Biochemist: The target is the HTH-type transcriptional regulator PuuR: MSELNTEQRLAVRLAELRLQRGWSLDELAVATGISRASLSRIERSETSPTAALLNRLCVAYGLTMSRLLSEVEEESSLLIRDDQQPVWQDESSGFIRRNVSPPALHFRCELVEGKLRPGARIDYDAPPIQGLEQHIWLREGGLTVTMGAQQWALKPGDCLRFHLVGKSAFEAHLTDGARYLLVVAKP

The starting minibinder is: SEKRRKKRRIAELLQKILDNEENMDEDDVVELLSLLLENPELFADDDDDDDDDDDQIILNFFKALRNKRFLRIARKHGFGKEEMLRIYRALMSN

Here is the predicted structure of the unmutated complex.
């Protein structure tokens, strides 16, 4: 793939942030204490910024470094066709996960379609990121969600919303399985 | 002027390409990239009257750079990584 490398994508994103705000290189230099020449070379991908310089840019733009680096890796496509949606399948559980709206640069949410075979049960020891906001909207079948000592049995049309922490389990109806839509929002 | 006419054509091509991401006209992509590659000086001007228009052209080009179809067409027609980087650097030569 002849896509730009990570340093080049970072340069593009930094230039984009400045131009979107209508700032000149001179104005950014005053705001950050970084020389205009250094900013120009960074934005033209002629040098890589140091972590210290990148942090000063993040302060000026109101972003954390982790947010900036996450945005560098995003694609800008607005329309995501059915055949462009990644599908992952867990062989052992029969769980099928479709990333309908995967993570993207200017969007805070993901949209996921989940399907569980009749009677399938998935146990999670911990979420990969504690406290992610999630909304499950059951479309077909039945789904029982267990989090700690609490349990909810969903029918089609029901929505369960939560911040996922600790252990959880998701169990599909014994005969009907489950199909649901899931919204995941970054904390 | 000739410079303004070229900038206007570039802006039009970029808008058309971005408006038609699923049915992107390959001739439009080739014309856009040829104009940008052949005219690296277009955006080096200090004229204040054109700055906002230039910025919008540059921002729209950044959107195209994130589009896989745009990049595939560019590569197909001889605009590889080096050519695209040269165009980018010329745009950012302010």
């Amino acid at each position: 793939m002849s896509e730009l490398n990570t340093e080049q994508r970072l340069a593009v994103r930094l230039a984009e942030l400045r131009l979107q705000r209508g700032w000149s290189l001179d104005e950014l230099a005053v705001a950050t204490g970084i020389s205009r020449a250094s900013l120009s070379r960074i934005e033209r991908s002629e040098t890589s910024p140091t972590a210290a310089l990148l942090n000063r840019l993040c302060v000026a733009y109101g972003l954390t470094m982790s947010r900036l680096l996450s945005e560098v890796e995003e694609e800008s496509s607005l329309l995501i066709r059915d055949d462009q949606q990644p599908v992952w399948q867990d062989e052992s559980s029969g769980f099928i996960r479709r990333n309908v709206s995967p993570p993207a640069l200017h969007f805070r949410c993901e949209l996921v379609e989940g399907k569980l075979r009749p009677g399938a049960r998935i146990d999670y020891d911990a979420p990969p990121i504690q406290g992610l906001e999630q909304h499950i909207w059951l479309r077909e079948g039945g789904l029982t969600v267990t989090m700690g000592a609490q349990q909810w049995a969903l029918k089609p049309g029901d929505c369960l919303r939560f911040h996922l922490v600790g252990k959880s389990a998701f169990e599909a109806h014994l005969t009907d399985g489950a199909r649901y839509l899931l919204v995941v929002a970054k904390p | 002027s000739e410079k303004r006419r070229k900038k206007r054509r570039i802006a039009e091509l970029l808008q058309k390409i971005l408006d038609n991401e699923e049915n992107m006209d390959e001739d439009d992509v080739v014309e856009l990239l040829s104009l940008l590659l052949e005219n690296p000086e277009l955006f080096a001007d200090d004229d204040d009257d054109d700055d906002d228009d230039d910025d919008q052209i540059i921002l729209n080009f950044f959107k195209a750079l994130r589009n896989k179809r745009f990049l595939r067409i560019a590569r197909k027609h001889g605009f590889g990584k080096e050519e695209m980087l040269r165009i980018y650097r010329a745009l950012m030569s302010n």

All structures and binding outcomes here come from prediction, not measurement.

What does the binder mutation E22V do?

Structural biologist: E22 sits in a loop, with no steady target contact. By the model, the candidate is about as likely to bind as the start, which remains the baseline. Valine makes no lasting contact either.

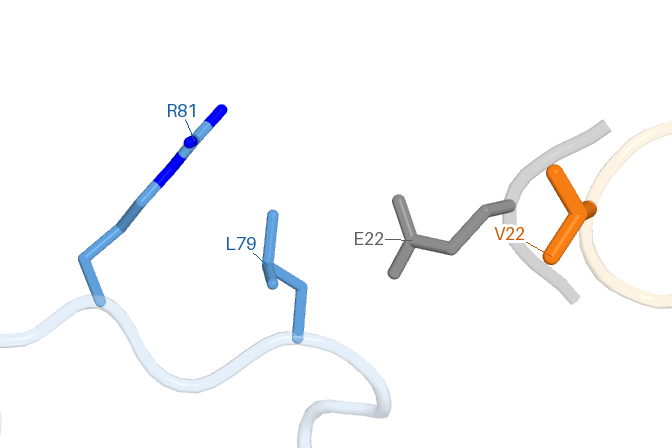
E22V near target L79 and R81, with the old side chain gray, the new one orange and target residues blue. Each close-up shows one of several predicted models, with close polar atoms joined by dashes; the text goes by what most predictions agree on, which may be fewer bonds.

Biochemist: What about L59F, in helix 3?

Structural biologist: L59 rests against target E16, L19 and Q20. The model rates this candidate less likely to bind. It yields no reliable pose, so crowding by the larger ring is only a guess.

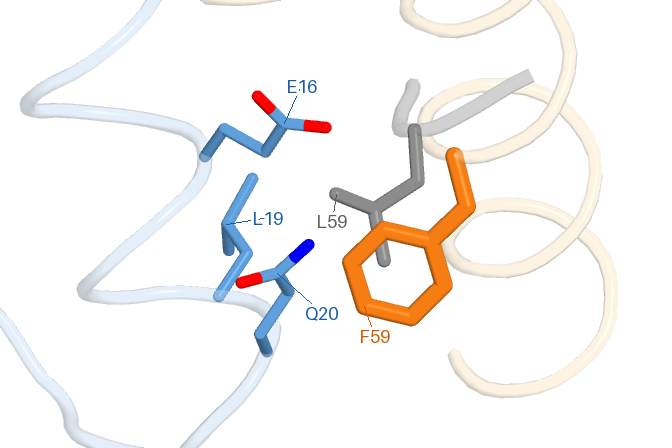
L59F beside target E16, L19 and Q20.

Biochemist: And L71W together with M92L?

Structural biologist: L71, in helix 4, has no steady contact, while M92, in helix 5, touches target A15 and R44. This candidate is far more likely to bind, by the model, and becomes the baseline. W71 reaches target E3 and L4, and L92 adds target E43. Binder K81, L85 and Y88 also gain contacts with target Q8, L4 and the V12 backbone, respectively. The broader interface probably helps, though neither mutation can take sole credit.

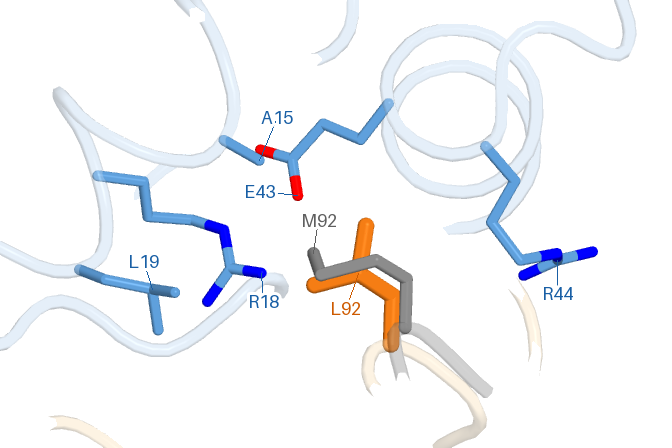
M92L among target A15, R18, L19, E43 and R44.

Biochemist: How do F62L and R66K fare in helix 3?

Structural biologist: F62 lies against target V12, A15 and E16. R66 touches target S76 and forms a salt bridge with E16, but sits near the target's similarly charged R13. The model finds binding more likely, so both mutations join the baseline. L62 keeps target V12 and E16, while K66 keeps the bridge and touches target M1. A better fit at 62 or less repulsion at 66 could explain it.

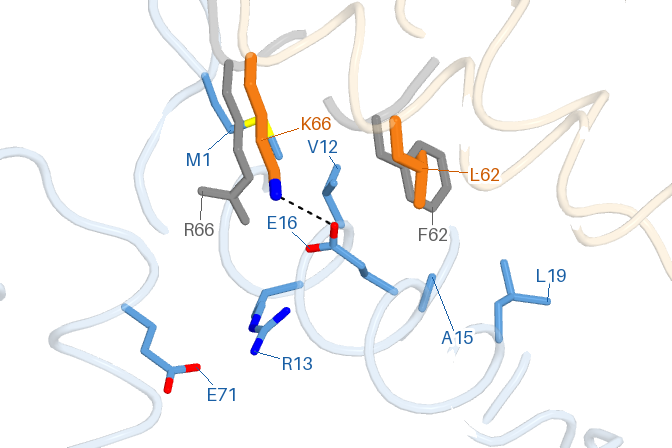
F62L and R66K with target M1, V12, R13, A15 and E16.

Biochemist: Suppose L62F comes with R89L?

Structural biologist: L62 touches target V12 and E16. R89, in helix 5, leans on target R44 and hydrogen-bonds to the backbone of R44 and S45. Predicted binding becomes far less likely. F62 adds target A15 and L19, but L89 cannot make those hydrogen bonds, and binder Y88 and L92 lose their packing against target R44. Loosening that patch may be responsible, though the ring could contribute.

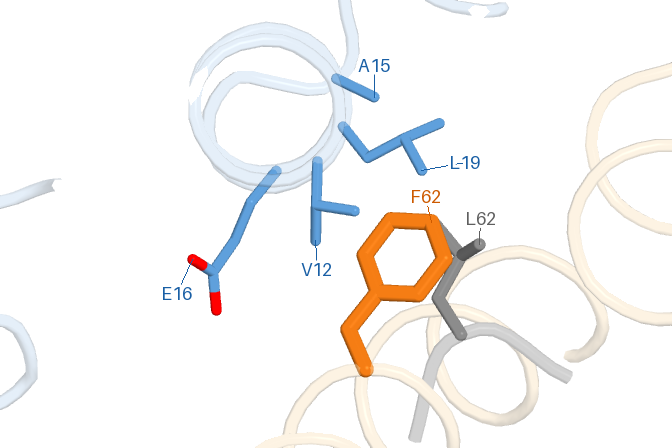
L62F beside target V12, A15, E16 and L19.

Biochemist: What happens with W71Y and L92M?

Structural biologist: W71 covers target E3 and L4, and L92 meets target A15 and R44. By the model, this pair is far less likely to bind. M92 keeps both partners, but Y71 loses target L4, as does binder L85. The bond from K81 to target Q8 and the contact from L62 to target V12 also disappear. The smaller ring may support this region less well, but its effect is not isolated.

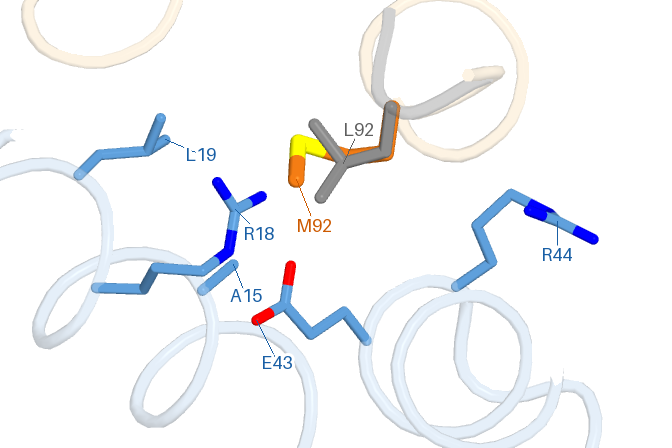
L92M with target A15, R18, L19, E43 and R44.

Biochemist: And L85M alone?

Structural biologist: L85, in helix 5, nestles against target L4 and Q8. The modelled likelihood of binding is essentially unchanged, so leucine stays. Methionine touches the same pair, suggesting that another nonpolar chain of similar size can serve.

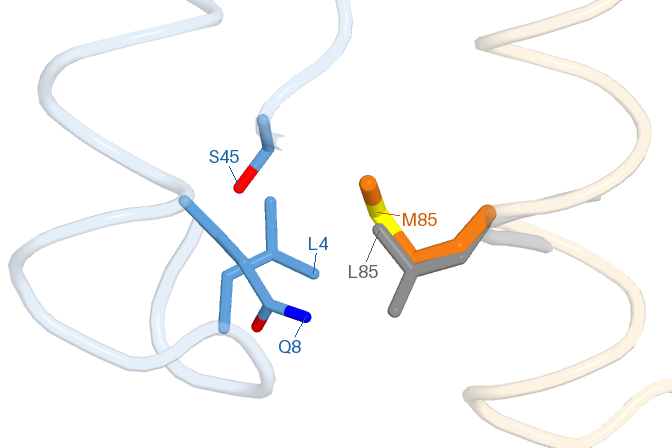
L85M near target L4, Q8 and S45.

Biochemist: What of L85N with Y88R?

Structural biologist: L85 touches target L4 and Q8. A helical turn away, Y88 lies against target V12 and R44 and hydrogen-bonds to the backbone of A11 and E43. The model makes this candidate far less likely to bind. N85 hydrogen-bonds to target Q8, which binder K81 releases, and R88 bonds to target S45 and the R44 backbone. These polar contacts apparently cannot replace the lost packing.

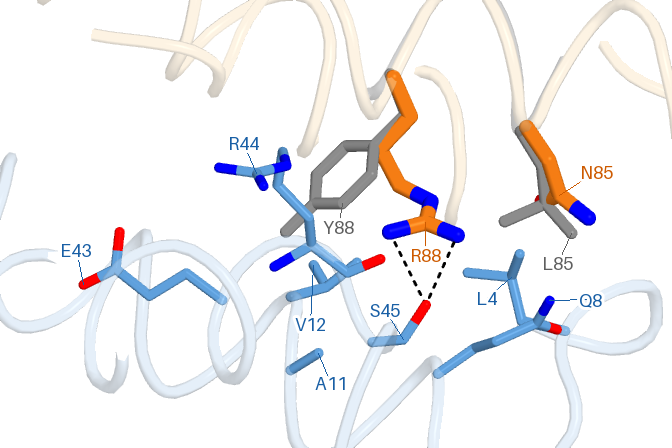
L85N and Y88R among target L4, Q8, V12, R44 and S45.

Biochemist: How about W71H and L92E?

Structural biologist: W71 rests on target E3 and L4, and L92 on target A15 and R44. Binding is far less likely, by the model. No dependable pose emerges, so contacts cannot explain it, though shrinking the ring and charging a packing position could each be costly.

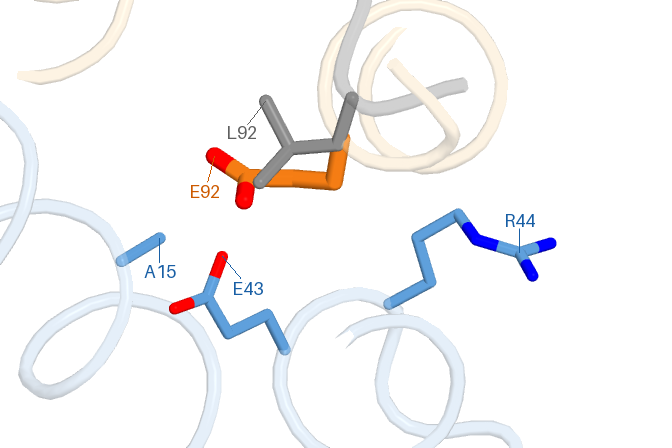
L92E laid onto the baseline's pose, with target A15, E43 and R44.

Biochemist: And W71F with K81E?

Structural biologist: W71 contacts target E3 and L4, while K81, in helix 5, touches target L4 and hydrogen-bonds to Q8. This candidate is predicted to be far less likely to bind. F71 keeps only L4, and E81 has no steady partner. Binder K68 picks up target E3, but R75 loses its salt bridge to that residue, and L85 leaves target L4 and Q8. Both the smaller ring and the reversed charge may unsettle this cluster.

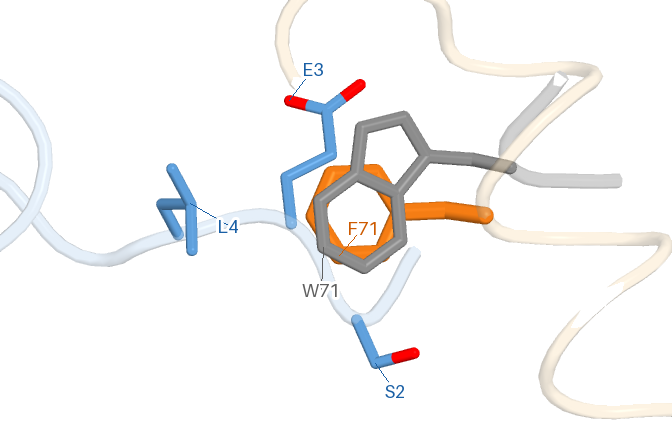
W71F beside target S2, E3 and L4.

Biochemist: What do R75P and Y88F do?

Structural biologist: R75, in helix 4, pairs with target E3, and Y88 combines packing on target V12 and R44 with backbone hydrogen bonds. The model judges binding less likely. P75 loses the salt bridge, and F88 packs against target A11, V12 and R44 but lacks the hydroxyl for hydrogen bonding. Either loss could matter, as could proline's tendency to disrupt helices.

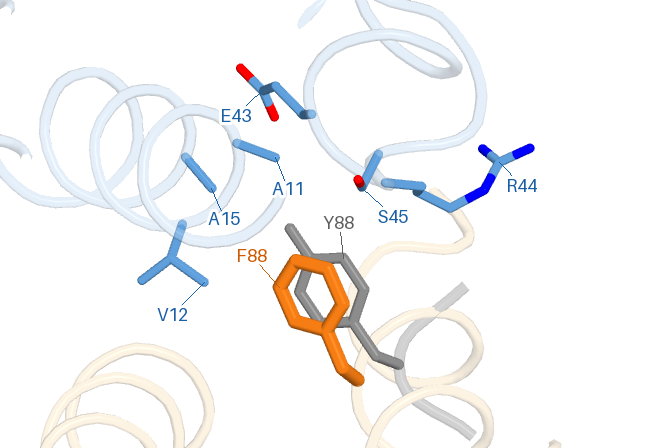
Y88F among target A11, V12, E43 and R44.

Biochemist: What if L62F is paired with R89D?

Structural biologist: L62 meets target V12 and E16, and R89 holds the backbone of target R44 and S45. By the model, the candidate is far less likely to bind. F62 adds target A15 and L19, but D89 only grazes target R44, and binder D55, L85 and Y88 all lose packing. Despite its complementary charge, aspartate probably cannot replace arginine's reach and hydrogen-bond donors, although F62 again clouds the comparison.

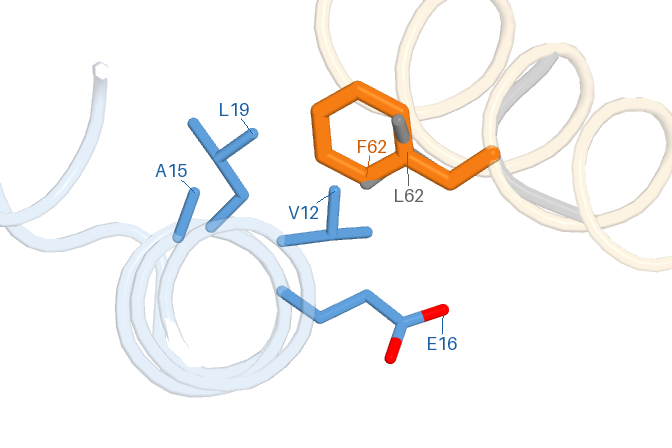
L62F, with the old binder laid onto the new pose, near target V12, A15, E16 and L19.

Biochemist: And L65M, in helix 3?

Structural biologist: L65 just brushes target M1. The model sees binding as about equally likely, and the baseline stands. M65 skims target M1 and L4, perhaps too lightly to matter.

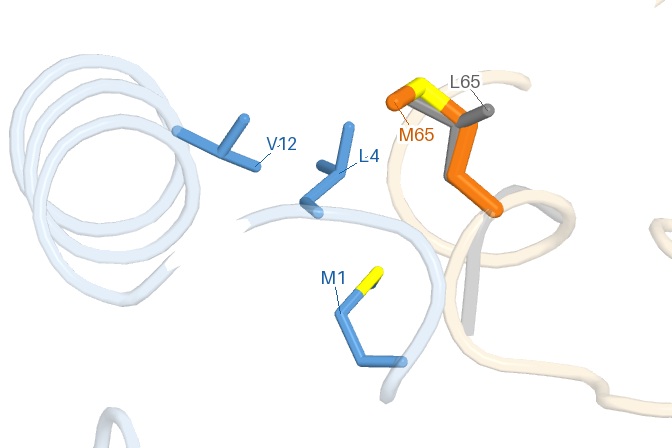
L65M near target M1, L4 and V12.

Biochemist: What about S93Q and N94I, at the binder's tail?

Structural biologist: S93 scarcely reaches target R44, and N94 makes a backbone hydrogen bond with target R36. The candidate comes out far less likely to bind in the model. Q93 stays marginal, while I94 keeps the bond and adds packing against target L25 and R36. The contacts do not explain the drop.

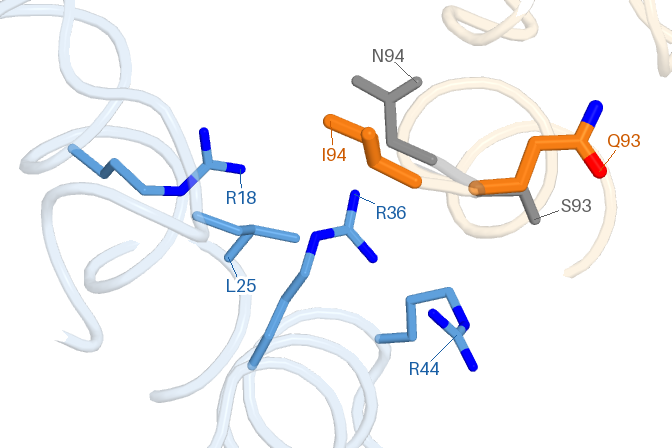
S93Q and N94I with target R18, L25, R36 and R44.

Biochemist: How does L62I fare?

Structural biologist: L62 sits against target V12 and E16. The candidate is more likely to bind, by the model, and becomes the baseline. I62 touches the same residues, so the contacts offer no explanation. Branching closer to the backbone may fit this surface better.

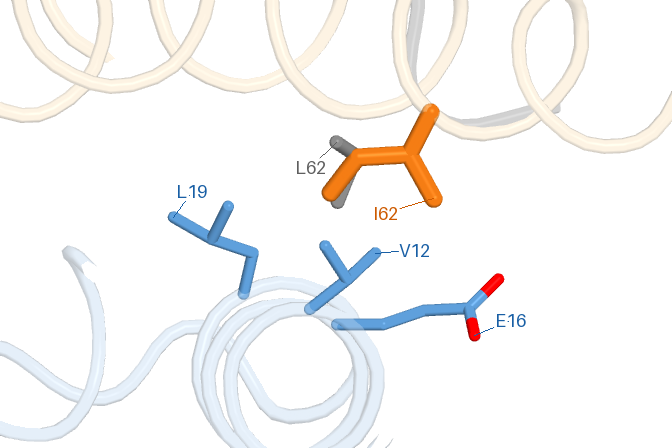
L62I beside target V12, E16 and L19.

Biochemist: And L59F combined with R89L?

Structural biologist: L59 touches target E16, L19 and Q20. R89 bonds to the backbone of target R44 and S45 and packs against R44 and E46. The model rates binding far less likely. F59 loses L19, and L89 retains only its packing against R44. Binder K81 also releases target Q8, and Y88 slips off target R44. Both mutations plausibly contribute.

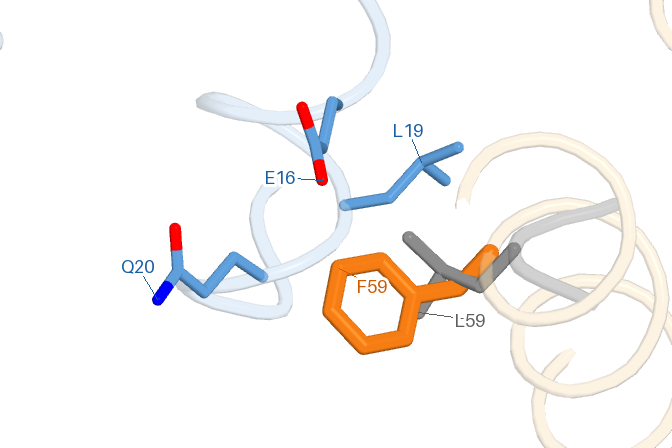
L59F with target E16, L19 and Q20.

Biochemist: What does K66R do?

Structural biologist: K66 touches target M1 and forms a salt bridge with E16. Predicted binding is about as likely as before, so lysine stays. R66 keeps both contacts and hydrogen-bonds to target H106, but approaches target R13, and these effects may cancel. This hints that position 62 drove the earlier gain from F62L with R66K, although the background now differs.

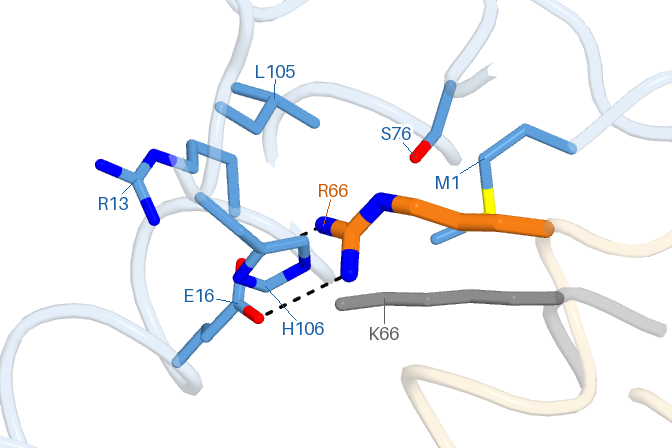
K66R among target M1, R13, E16 and H106.

Biochemist: Which design comes out best overall?

Structural biologist: The one carrying F62I, R66K, L71W and M92L, which by the model is far more likely to bind than the start: SEKRRKKRRIAELLQKILDNEENMDEDDVVELLSLLLENPELFADDDDDDDDDDDQIILNFIKALKNKRFWRIARKHGFGKEEMLRIYRALLSN

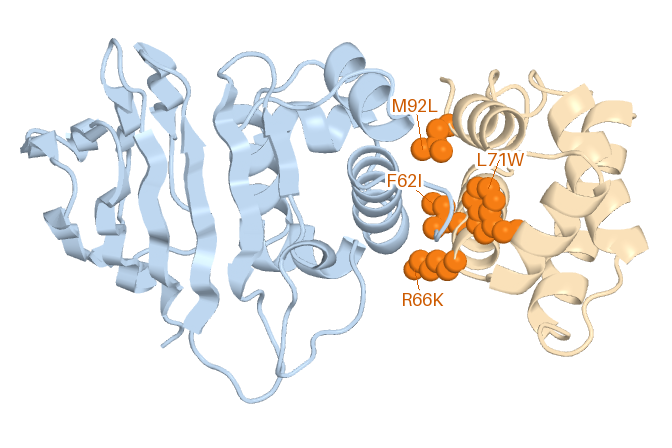
The final complex, with the target pale blue, the binder pale orange and side chains that differ from the start as orange spheres.

Biochemist: So what does this target want from a binder?

Structural biologist: The predictions favor three patches of packing edged with polar contacts. In helix 3, binder D55, I58 and L59 meet target L19, isoleucine is preferred at 62 against target V12 and E16, and lysine or arginine at 66 pairs with E16.

Around target E3, L4 and Q8, they favor tryptophan at binder position 71, positive side chains at 75 and 81, and leucine or methionine at 85. Around target E43 to S45, they favor binder Y88 and R89, which both pack and hydrogen-bond to the backbone, with leucine at 92.

They disfavor phenylalanine at 59 and probably 62, smaller rings at 71, proline at 75, acidic residues at 81, 89 or 92, asparagine at 85, replacing Y88 or R89, and S93Q with N94I. Most of these warnings come from paired mutations, so each residue's share remains an inference.